# Reshaping an antibody against the ADA2a SWIRM domain

The binder covers a patch of helices and loops where leucine-rich surface lies among acidic and basic side chains. This patch belongs to the SWIRM domain of the transcriptional adapter ADA2a from Arabidopsis thaliana. Every structure and binding effect described here is computed, not measured.

Target sequence: PRIYSGLDTWDVDGLLGADLLSETEKKMCNETRILPVHYLKMLDILTREIKKGQIKKKSDAYSFFKVEPSKVDRVYDMLVHKGIGDST

Starting antibody Fv: VH: EVQLVQSGAEVKKPGASVKVSCKASGYTSIIQTIHWVRQAPGQGLEWIGGINLLYGNTKYRRKFQGRVTMTADTSTSTVYMELSSLRSEDTAVYYCTRLVLIGYHLALAYWGQGTLVTVSS VL: DVQVTQSPSSLSASVGDRVTITCRSSQSNSESSNKYDISWYLHKPGKAPQLLIYGASNRASGVPDRFSGSGSGTDFTLTISSLQPEDFATYYCLQISVSPYTFGQGTKVEIK

Modelled complex:
Amino acid sequence: PRIYSGLDTWDVDGLLGADLLSETEKKMCNETRILPVHYLKMLDILTREIKKGQIKKKSDAYSFFKVEPSKVDRVYDMLVHKGIGDST
Amino acid sequence: EVQLVQSGAEVKKPGASVKVSCKASGYTSIIQTIHWVRQAPGQGLEWIGGINLLYGNTKYRRKFQGRVTMTADTSTSTVYMELSSLRSEDTAVYYCTRLVLIGYHLALAYWGQGTLVTVSS
Amino acid sequence: DVQVTQSPSSLSASVGDRVTITCRSSQSNSESSNKYDISWYLHKPGKAPQLLIYGASNRASGVPDRFSGSGSGTDFTLTISSLQPEDFATYYCLQISVSPYTFGQGTKVEIK
């Protein structure tokens, strides 16, 4: 498994951190073109800031990251699936 | 403040099993994997496998597949490694270690004190 | 499986010497796949291994600046610029980019 530069395919299998992800998480990373370790870092930041009360809704998360809000939305949704954060 | 505290030394006969515990504390990351590494006398470090505390899934090095079982008790933050059908070459110090994300890199940053398992006939 | 091979297996050195240890991974970087995330560890008898370098070149917290790491692709180096008495130990590189995670065979640094 590898990432094909400049092609329509994106496959995170074999990349650093991929073996820490569920199949659902890998699918999301493939669809959004997020590297596994970047995704894991986003989860750590989100978890920390939600517990500190700095993030109370999905849109509060956008300023913490330099990626498109739609990618932040996908990662936030994954975190809600894990039982952290509010779906609204 | 991450600490990993392991159970005490064990002496076993060939064919027996051993179960080593590793109590984790101070954990604050979404990455919740504990790995086991051993060192037999005169040998280098050898990765055995790891367990994800959040999902309970495991990965084992092929040579241990079928003989090793890793489990977790989330209520006590304790991981267990059980190695069965022990042989003399399983004599080693067994370490639990925590995989940590530092920036965008992964490393085994925290280690238990080690548990000596001696297998003698 | 990705194998990592250290060189040398052992060396004798004096306090103050510059020491260089290499680690070579068996997998080539011929495709657009990921880089290996190589880390370096110090291990003394009776003690747990200690992380020195992560991501090939970054010192872990509390590690003296005499330790440095470099390299990319398949070839990686740990350098100790001026060996101290506490540095006599066995050193290991580790790849964790793909399962199974594999250590090098170790390099024992002994007092001359």
């Amino acid at each position: 498994p590898r990432i094909y530069s400049g092609l329509d395919t994106w496959d995170v299998d074999g990349l650093l951190g991929a073996d820490l992800l569920s199949e659902t998480e890998k699918k999301m990373c493939n669809e959004t073109r997020i590297l596994p370790v970047h995704y894991l870092k986003m989860l750590d930041i989100l978890t920390r800031e939600i517990k500190k009360g700095q993030i109370k809704k999905k849109s509060d998360a956008y300023s913490f990251f330099k990626v498109e809000p739609s990618k932040v939305d996908r990662v936030y949704d994954m975190l809600v699936h894990k039982g952290i954060g509010d779906s609204t | 403040e991450v600490q990993l505290v392991q159970s005490g030394a064990e002496v076993k006969k060939p064919g027996a099993s051993v179960k080593v515990s590793c109590k984790a504390s101070g954990y604050t990351s979404i990455i919740q994997t504990i790995h086991w590494v051993r060192q037999a006398p005169g040998q280098g470090l050898e990765w055995i496998g790891g367990i994800n505390l959040l999902y309970g899934n495991t990965k084992y090095r092929r040579k241990f597949q079928g003989r090793v079982t890793m489990t977790a008790d989330t209520s006590t933050s304790t991981v267990y490694m059980e190695l069965s059908s022990l042989r003399s070459e399983d004599t080693a110090v067994y370490y639990c270690t925590r995989l940590v994300l530092i920036g965008y890199h992964l490393a085994l940053a925290y280690w238990g004190q080690g548990t000596l398992v001696t297998v003698s006939s | 499986d990705v194998q990592v091979t250290q060189s040398p297996s052992s060396l004798s050195a004096s306090v103050g010497d510059r020491v260089t240890i290499t680690c070579r991974s068996s997998q080539s970087n011929s495709e657009s796949s990921n880089k290996y995330d190589i880390s370096w560890y110090l291990h003394k008898p009776g003690k747990a291994p200690q992380l020195l370098i992560y991501g090939a070149s970054n010192r872990a917290s509390g590690v003296p600046d005499r330790f440095s790491g470099s390299g990319s692709g398949t070839d990686f180096t740990l350098t100790i610029s001026s060996l101290q008495p506490e540095d006599f130990a066995t050193y290991y590189c580790l790849q964790i980019s793909v399962s199974p995670y594999t250590f090098g065979q170790g390099t024992k640094v002994e007092i001359k």

Binder residues are marked HC (heavy chain) or LC (light chain), and unmarked residues are the target's. Numbering is sequential along each chain, not by an antibody scheme. Each trial alters the best design so far, called the template, and is compared with it.

## HC Y104→F, LC E31→K

HC Y104, in CDR-H3, rests against V37, H38 and K41, while LC E31, in CDR-L1, has no stable partner. True or false: these substitutions change predicted binding very little?

False, though narrowly: predicted binding improves slightly, and both enter the template. HC F104 keeps the same neighbours, suggesting the hydroxyl is dispensable. LC K31 forms a salt bridge with D11, hydrogen-bonds to the D11 and D13 backbones and touches L15. Removing a negative charge near these aspartates may help, but neither substitution is tested alone.

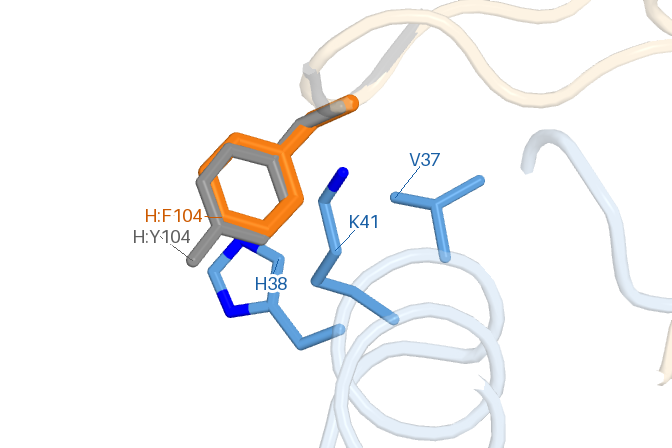
HC Y104→F beside V37, H38 and K41, with the old side chain gray, the new one orange and target residues blue. Only one of the repeated predictions is pictured each time, with dashes for its possible hydrogen bonds; a bond that most other predictions lack is treated as absent in the text.

## HC I30→V, HC I31→V, LC D37→S

In CDR-H1, HC I30 touches L43 and K82 and bonds to D44 through its backbone, while HC I31 meets L40. LC D37 lies against L16. Could these substitutions cost the binder some grip?

No, the modelled grip tightens, and all are kept. Both valines touch L40, HC V30 retains L43 and D44, and HC V31 reaches L20. LC S37 only grazes L16, which LC I96 now contacts. Smaller side chains and one less charge may suit these leucines.

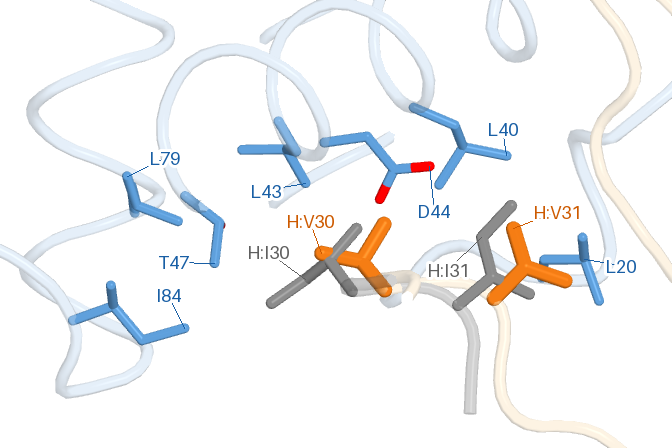
HC I30→V and HC I31→V near L20, L40, L43 and D44.

## LC N34→I, LC Y36→F

In this template's CDR-L1, LC N34 has no lasting contact and LC Y36 brushes L16. Is the variant likely to gain or lose affinity?

Likely neither; predicted affinity holds, and the template stays. Neither replacement engages the target any further, so the added hydrophobicity apparently goes unused.

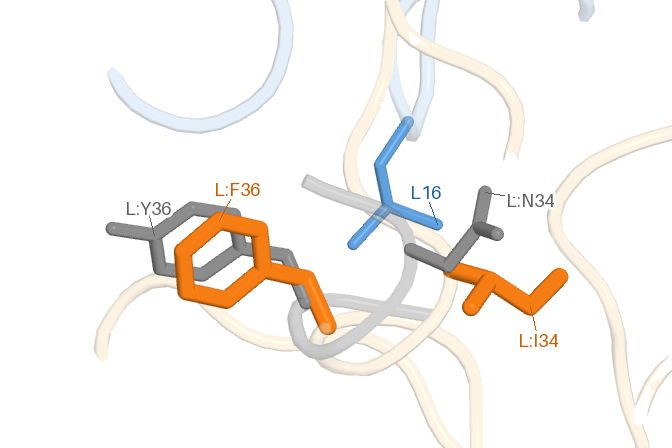
LC Y36→F and LC N34→I, shown with L16.

## HC T33→V, HC N57→R, LC N34→I

HC T33 grazes L20, while HC N57, in CDR-H2, and LC N34 lack stable partners. Does this variant bind more tightly than the template?

No, computed binding is essentially unchanged, and nothing is kept. HC R57 bonds to the D19 and L21 backbones, and HC Y55 gains L21, S22 and E25. HC K59 loses its bond to the D19 backbone, possibly offsetting these gains.

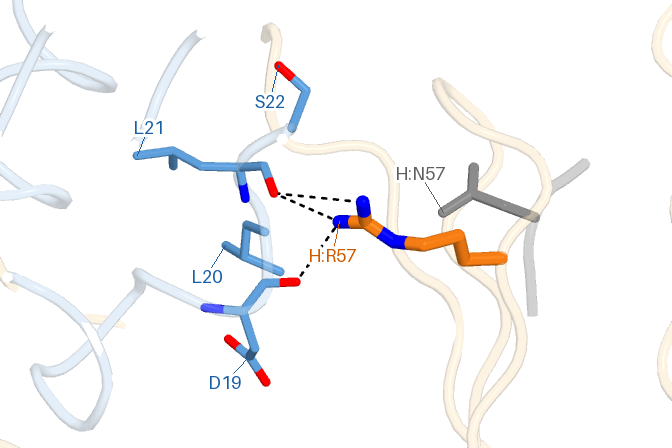
HC N57→R beside D19, L20, L21 and S22.

## HC N57→R, LC Y36→F

HC N57 holds nothing on the target, and LC Y36 skims L16. After these substitutions, does the binder attach better?

No, it is predicted to attach about as before, so the template stands. HC R57 bonds to the L20 and L21 backbones, and HC Y55 to E25 and K82. The HC K59 bond and some packing on L40 and L16 disappear, suggesting an even trade.

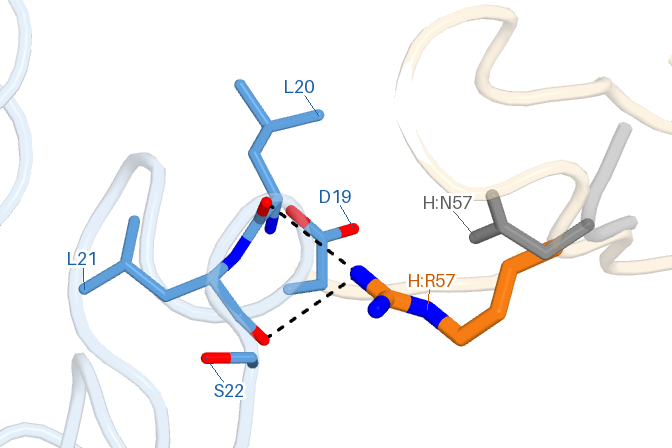
HC N57→R with the target stretch from D19 to S22.

## HC L54→I, HC I102→L, LC S97→T

HC L54 and HC I102 make no consistent contact, while LC S97, in CDR-L3, brushes G14, L15 and L16. Should this combination be avoided?

Yes, predicted binding drops slightly, and it is discarded. The new side chains remain marginal, but HC S29 loses its hydrogen bond to D44 and HC V30 leaves L40 and L43 for I84. The cost may be this indirect disturbance of CDR-H1.

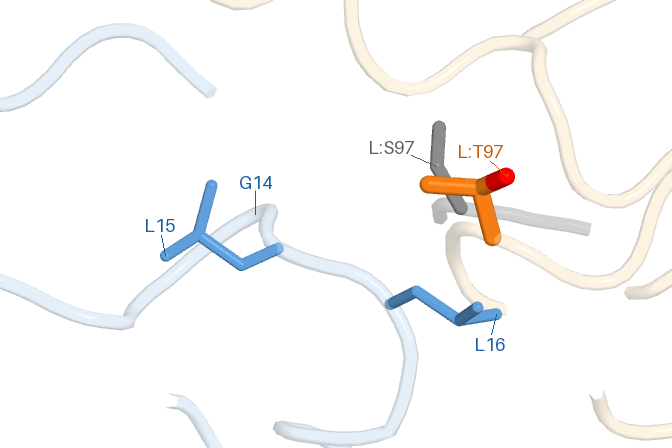
LC S97→T near G14, L15 and L16.

## HC G103→D, HC F104→G, LC K31→Y

HC G103 grazes K41, HC F104 covers V37, H38 and K41, and LC K31 bonds to the D11 and D13 backbones. True or false: these substitutions change predicted binding very little?

False; predicted binding deteriorates, and the template stays. The antibody adopts a different pose, with LC Y31 against L16, HC G104 just brushing it and HC D103 disengaged. Losing the ring that covers the target helix is a plausible cause.

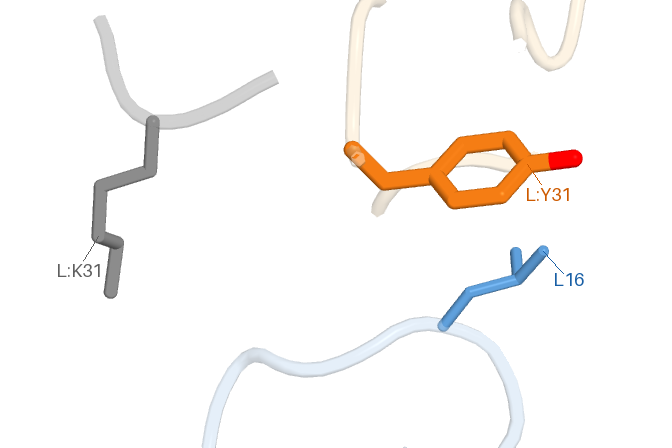
LC K31→Y beside L16, with the old binder laid onto the new pose.

## LC K31→T, LC S32→N, LC Y36→W

LC K31 bonds to the D11 and D13 backbones, LC S32 skims L15, and LC Y36 skims L16. Could these substitutions loosen the grip?

No, the modelled grip stays as before, as does the template. LC T31 gives up the bonds, and the other two replacements remain peripheral. The lysine's bonds seem dispensable, although new contacts, including HC T33 with L20, may compensate.

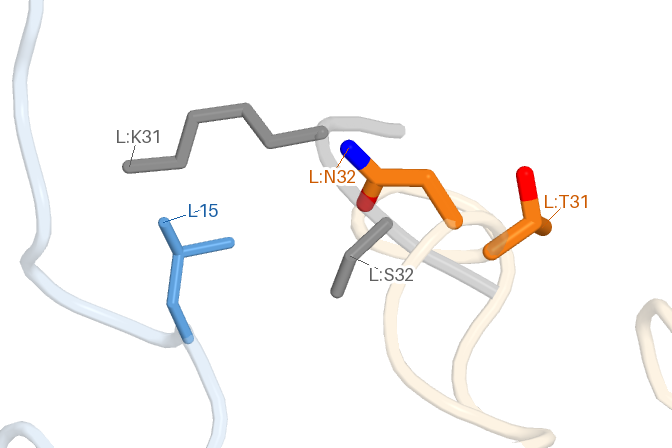
LC K31→T and LC S32→N near L15, with the old binder laid onto the new pose.

## HC G56→D, HC N57→R, LC P100→Q

HC G56 and HC N57, in CDR-H2, and LC P100, in CDR-L3, all lack lasting target contacts. Is affinity likely to rise or fall?

It is predicted to rise, and this variant becomes the template. The pose shifts: HC R57 bonds to the L21 backbone, while HC Y55 settles against L21 and S22 and bonds to E25. Similar contacts brought no gain in earlier arginine variants, so they do not fully explain this one. HC D56 and LC Q100 find no partners but may influence loop shape.

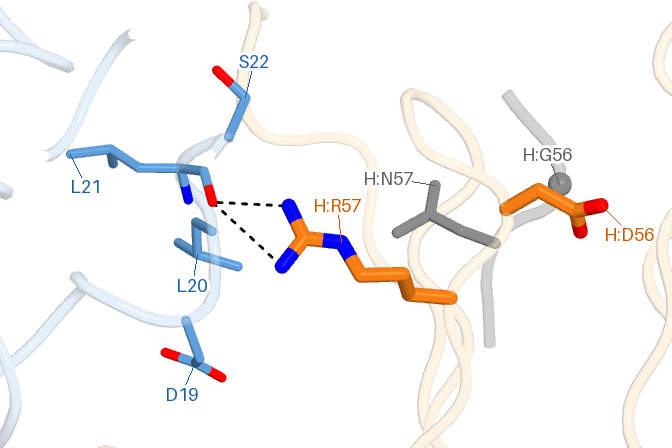
HC N57→R and HC G56→D, shown with D19, L20, L21 and S22.

## HC L54→W, HC G103→Y, LC N34→I

HC L54 grazes K82 and HC G103 grazes K41. LC N34 now touches L35 and shares a backbone-to-backbone hydrogen bond with L16. Does this variant bind more tightly?

No, computed binding is essentially unchanged, and the template remains. HC W54 lies against K82 and I84, LC I34 adds L15, and HC Y103 hardly reaches K41. Extra packing at these sites appears to be worth little.

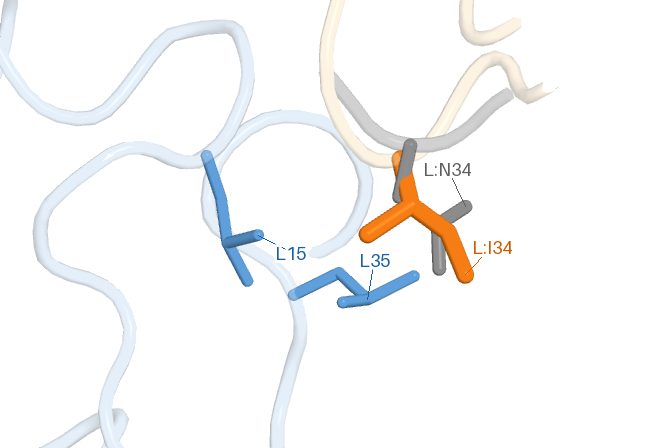
LC N34→I beside L15 and L35.

## HC G103→D, HC F104→H, LC N34→F

HC G103 skims K41, HC F104 covers V37, H38 and K41, and LC N34 holds L16 and L35. Does the binder attach better with these substitutions?

No, predicted attachment is about as before, and none is kept. HC H104 preserves the ring's contacts, suggesting that a similarly sized ring can serve. HC D103 forms no salt bridge with K41. LC F34 adds L7, while HC K59 loses its salt bridge to D19.

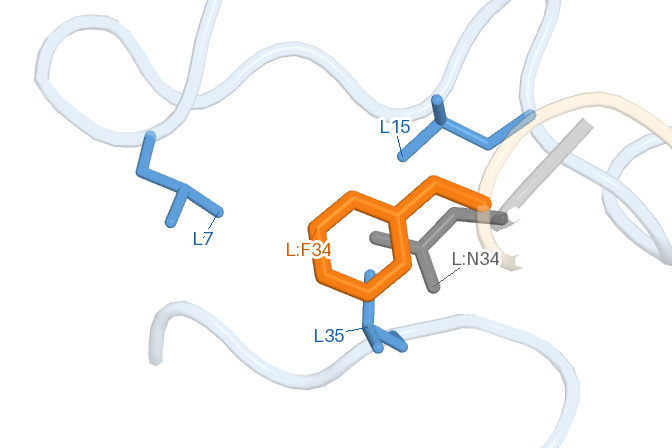
LC N34→F with L7, L15 and L35.

## HC V30→I, LC K35→L, LC V98→N

HC V30 contacts L43 and D44, LC K35 touches L15, and LC V98 sits against G14, A18 and D19. Should these substitutions be avoided?

Not necessarily; they are predicted to be neutral, though not carried forward. HC I30 adds K82, LC L35 largely releases L15, and LC N98 trades A18 for a bond to the D19 backbone. Gains and losses may cancel.

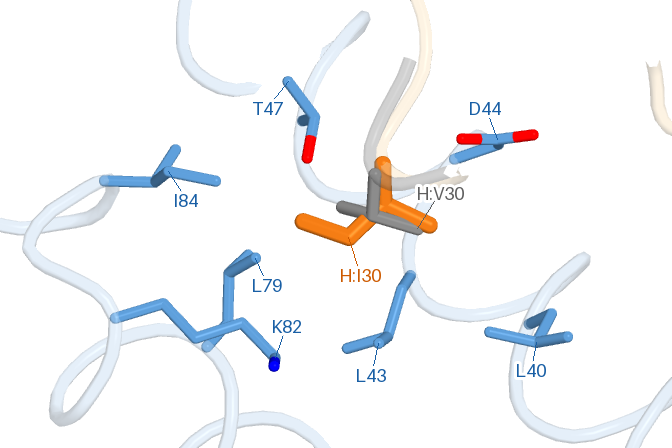
HC V30→I near L40, L43, D44 and K82.

## HC N52→F, HC F104→A

HC N52, in CDR-H2, brushes D19 and L20, and HC F104 spans V37, H38 and K41. True or false: these substitutions change predicted binding very little?

False; predicted binding deteriorates, and both are dropped. HC F52 presses against D19 and L20, but HC A104 reaches only V37. As with glycine here, the missing ring is the likely cost, though not isolated.

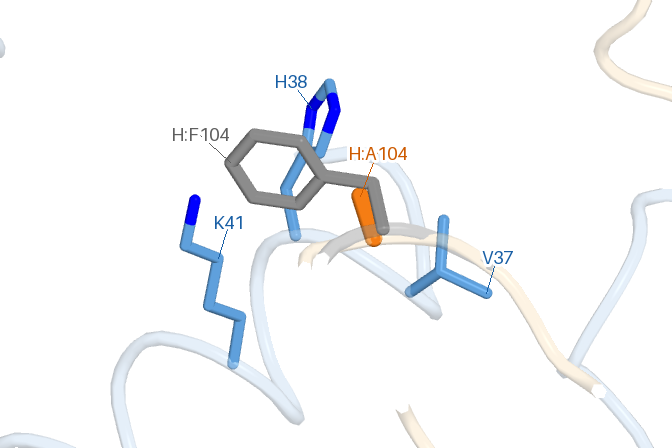
HC F104→A beside V37, H38 and K41.

## HC V30→Y, HC L101→Y

HC V30 touches L43 and bonds to D44 through its backbone. HC L101, in CDR-H3, nestles among V37, L40 and K41. Could these tyrosines cost the binder some grip?

Yes, the modelled grip loosens greatly, and the template stays. HC Y30 bonds to E25 and K82, and HC Y101 to the V37 backbone. Yet the CDR-H1 bonds to D44 vanish, and HC V31 leaves L20. The added bulk probably displaces a closely fitted surface.

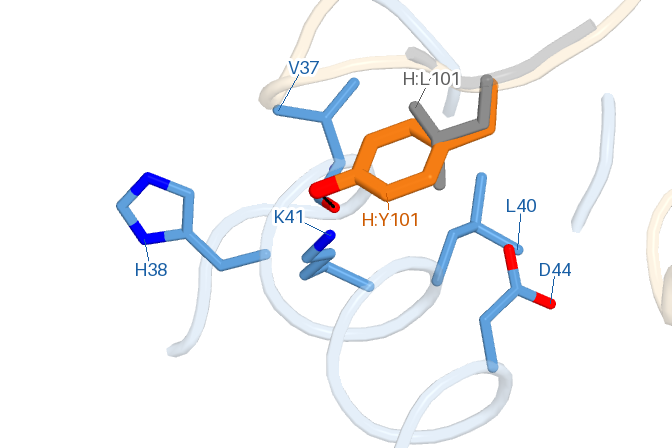
HC L101→Y among V37, H38, L40, K41 and D44.

## HC L54→T, LC N34→I, LC S97→T

HC L54 grazes K82, LC N34 holds L16 and L35, and LC S97 brushes L16. Is the variant likely to gain or lose affinity?

Likely neither; affinity is expected to hold, and the template is retained. The threonines make little or no contact. LC I34 adds L15 and keeps the backbone bond to L16, which needs no particular side chain and may explain this position's tolerance.

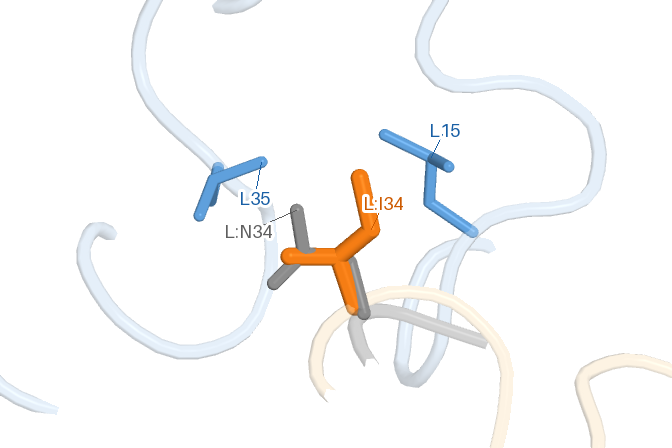
LC N34→I, shown with L15 and L35.

## HC L54→Q, HC Y55→F, LC V98→Q

HC L54 skims K82, while HC Y55 lies on L21 and S22 and bonds to E25 and K82. LC V98 meets G14, A18 and D19. Does this variant bind more tightly?

No; computed binding is weaker, and nothing is kept. HC Q54 bonds to K82, and LC Q98 to the G14 and L15 backbones. However, HC F55 lacks the hydroxyl that held E25 and K82, and the bonds to D44 also go. These losses probably outweigh the gains.

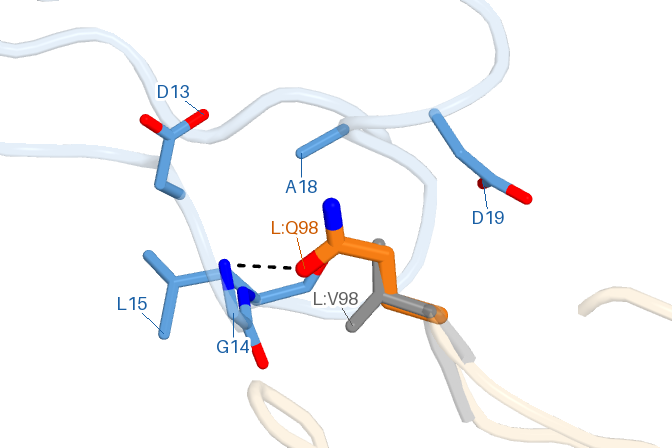
LC V98→Q near G14, L15, A18 and D19.

## HC Y55→T, HC F104→W

HC Y55 engages L21, S22, E25 and K82, and HC F104 covers V37, H38 and K41. Does the binder attach better after these substitutions?

No, it is predicted to attach less well, and both are discarded. HC T55 disengages, HC W104 misses V37, HC R57 releases L21, and HC L99 and HC L106 leave L20. The lost tyrosine, the oversized ring or both may be responsible.

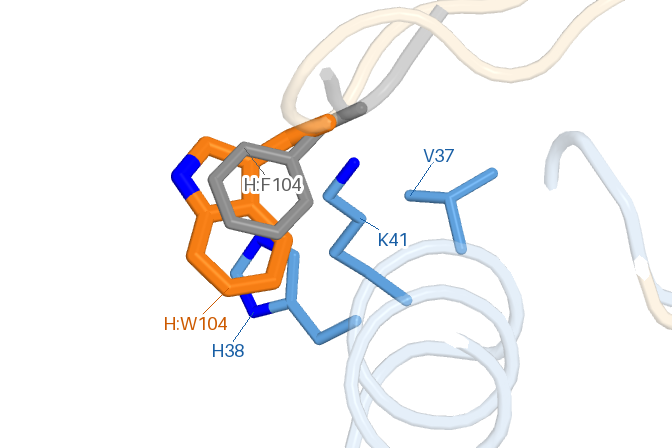
HC F104→W beside V37, H38 and K41.

## What this target wants from a binder

The best design carries HC I30→V, HC I31→V, HC G56→D, HC N57→R, HC Y104→F, LC E31→K, LC D37→S and LC P100→Q. It is predicted to bind far better than the starting antibody, with a confidently modelled interface.

Final sequence: VH: EVQLVQSGAEVKKPGASVKVSCKASGYTSVVQTIHWVRQAPGQGLEWIGGINLLYDRTKYRRKFQGRVTMTADTSTSTVYMELSSLRSEDTAVYYCTRLVLIGFHLALAYWGQGTLVTVSS VL: DVQVTQSPSSLSASVGDRVTITCRSSQSNSKSSNKYSISWYLHKPGKAPQLLIYGASNRASGVPDRFSGSGSGTDFTLTISSLQPEDFATYYCLQISVSQYTFGQGTKVEIK

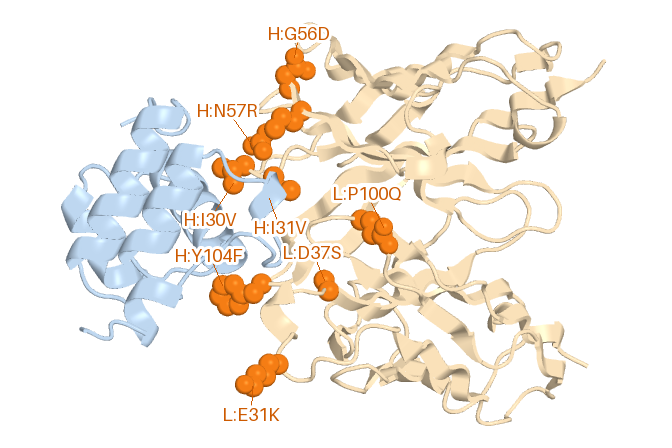
The final complex, with the target pale blue, the binder pale orange and side chains that differ from the start as orange spheres.

The predictions favor compact hydrophobic side chains on the leucine-rich surface: HC V30 on L43, HC V31 and HC L99 on L20, HC L101 on V37, L40 and K41, and HC L106 on L16, L20 and V37. HC position 104 suits a single aromatic ring across V37, H38 and K41.

Around this core, they favor hydrogen bonds from HC S29 and the HC V30 backbone to D44, and a tyrosine at HC position 55 reaching E25 and K82. HC R57 holds the L21 backbone, while the salt bridge from HC K59 to D19 appears expendable. The light chain covers G14 to D19, with small, uncharged LC S37 beside L16, and tolerates much variation in CDR-L1.

The predictions disfavor combinations that remove the HC F104 ring, replace HC Y55, crowd HC positions 30 and 101 with tyrosines, or break the bonds to D44. Extra peripheral contacts seldom improve predicted binding.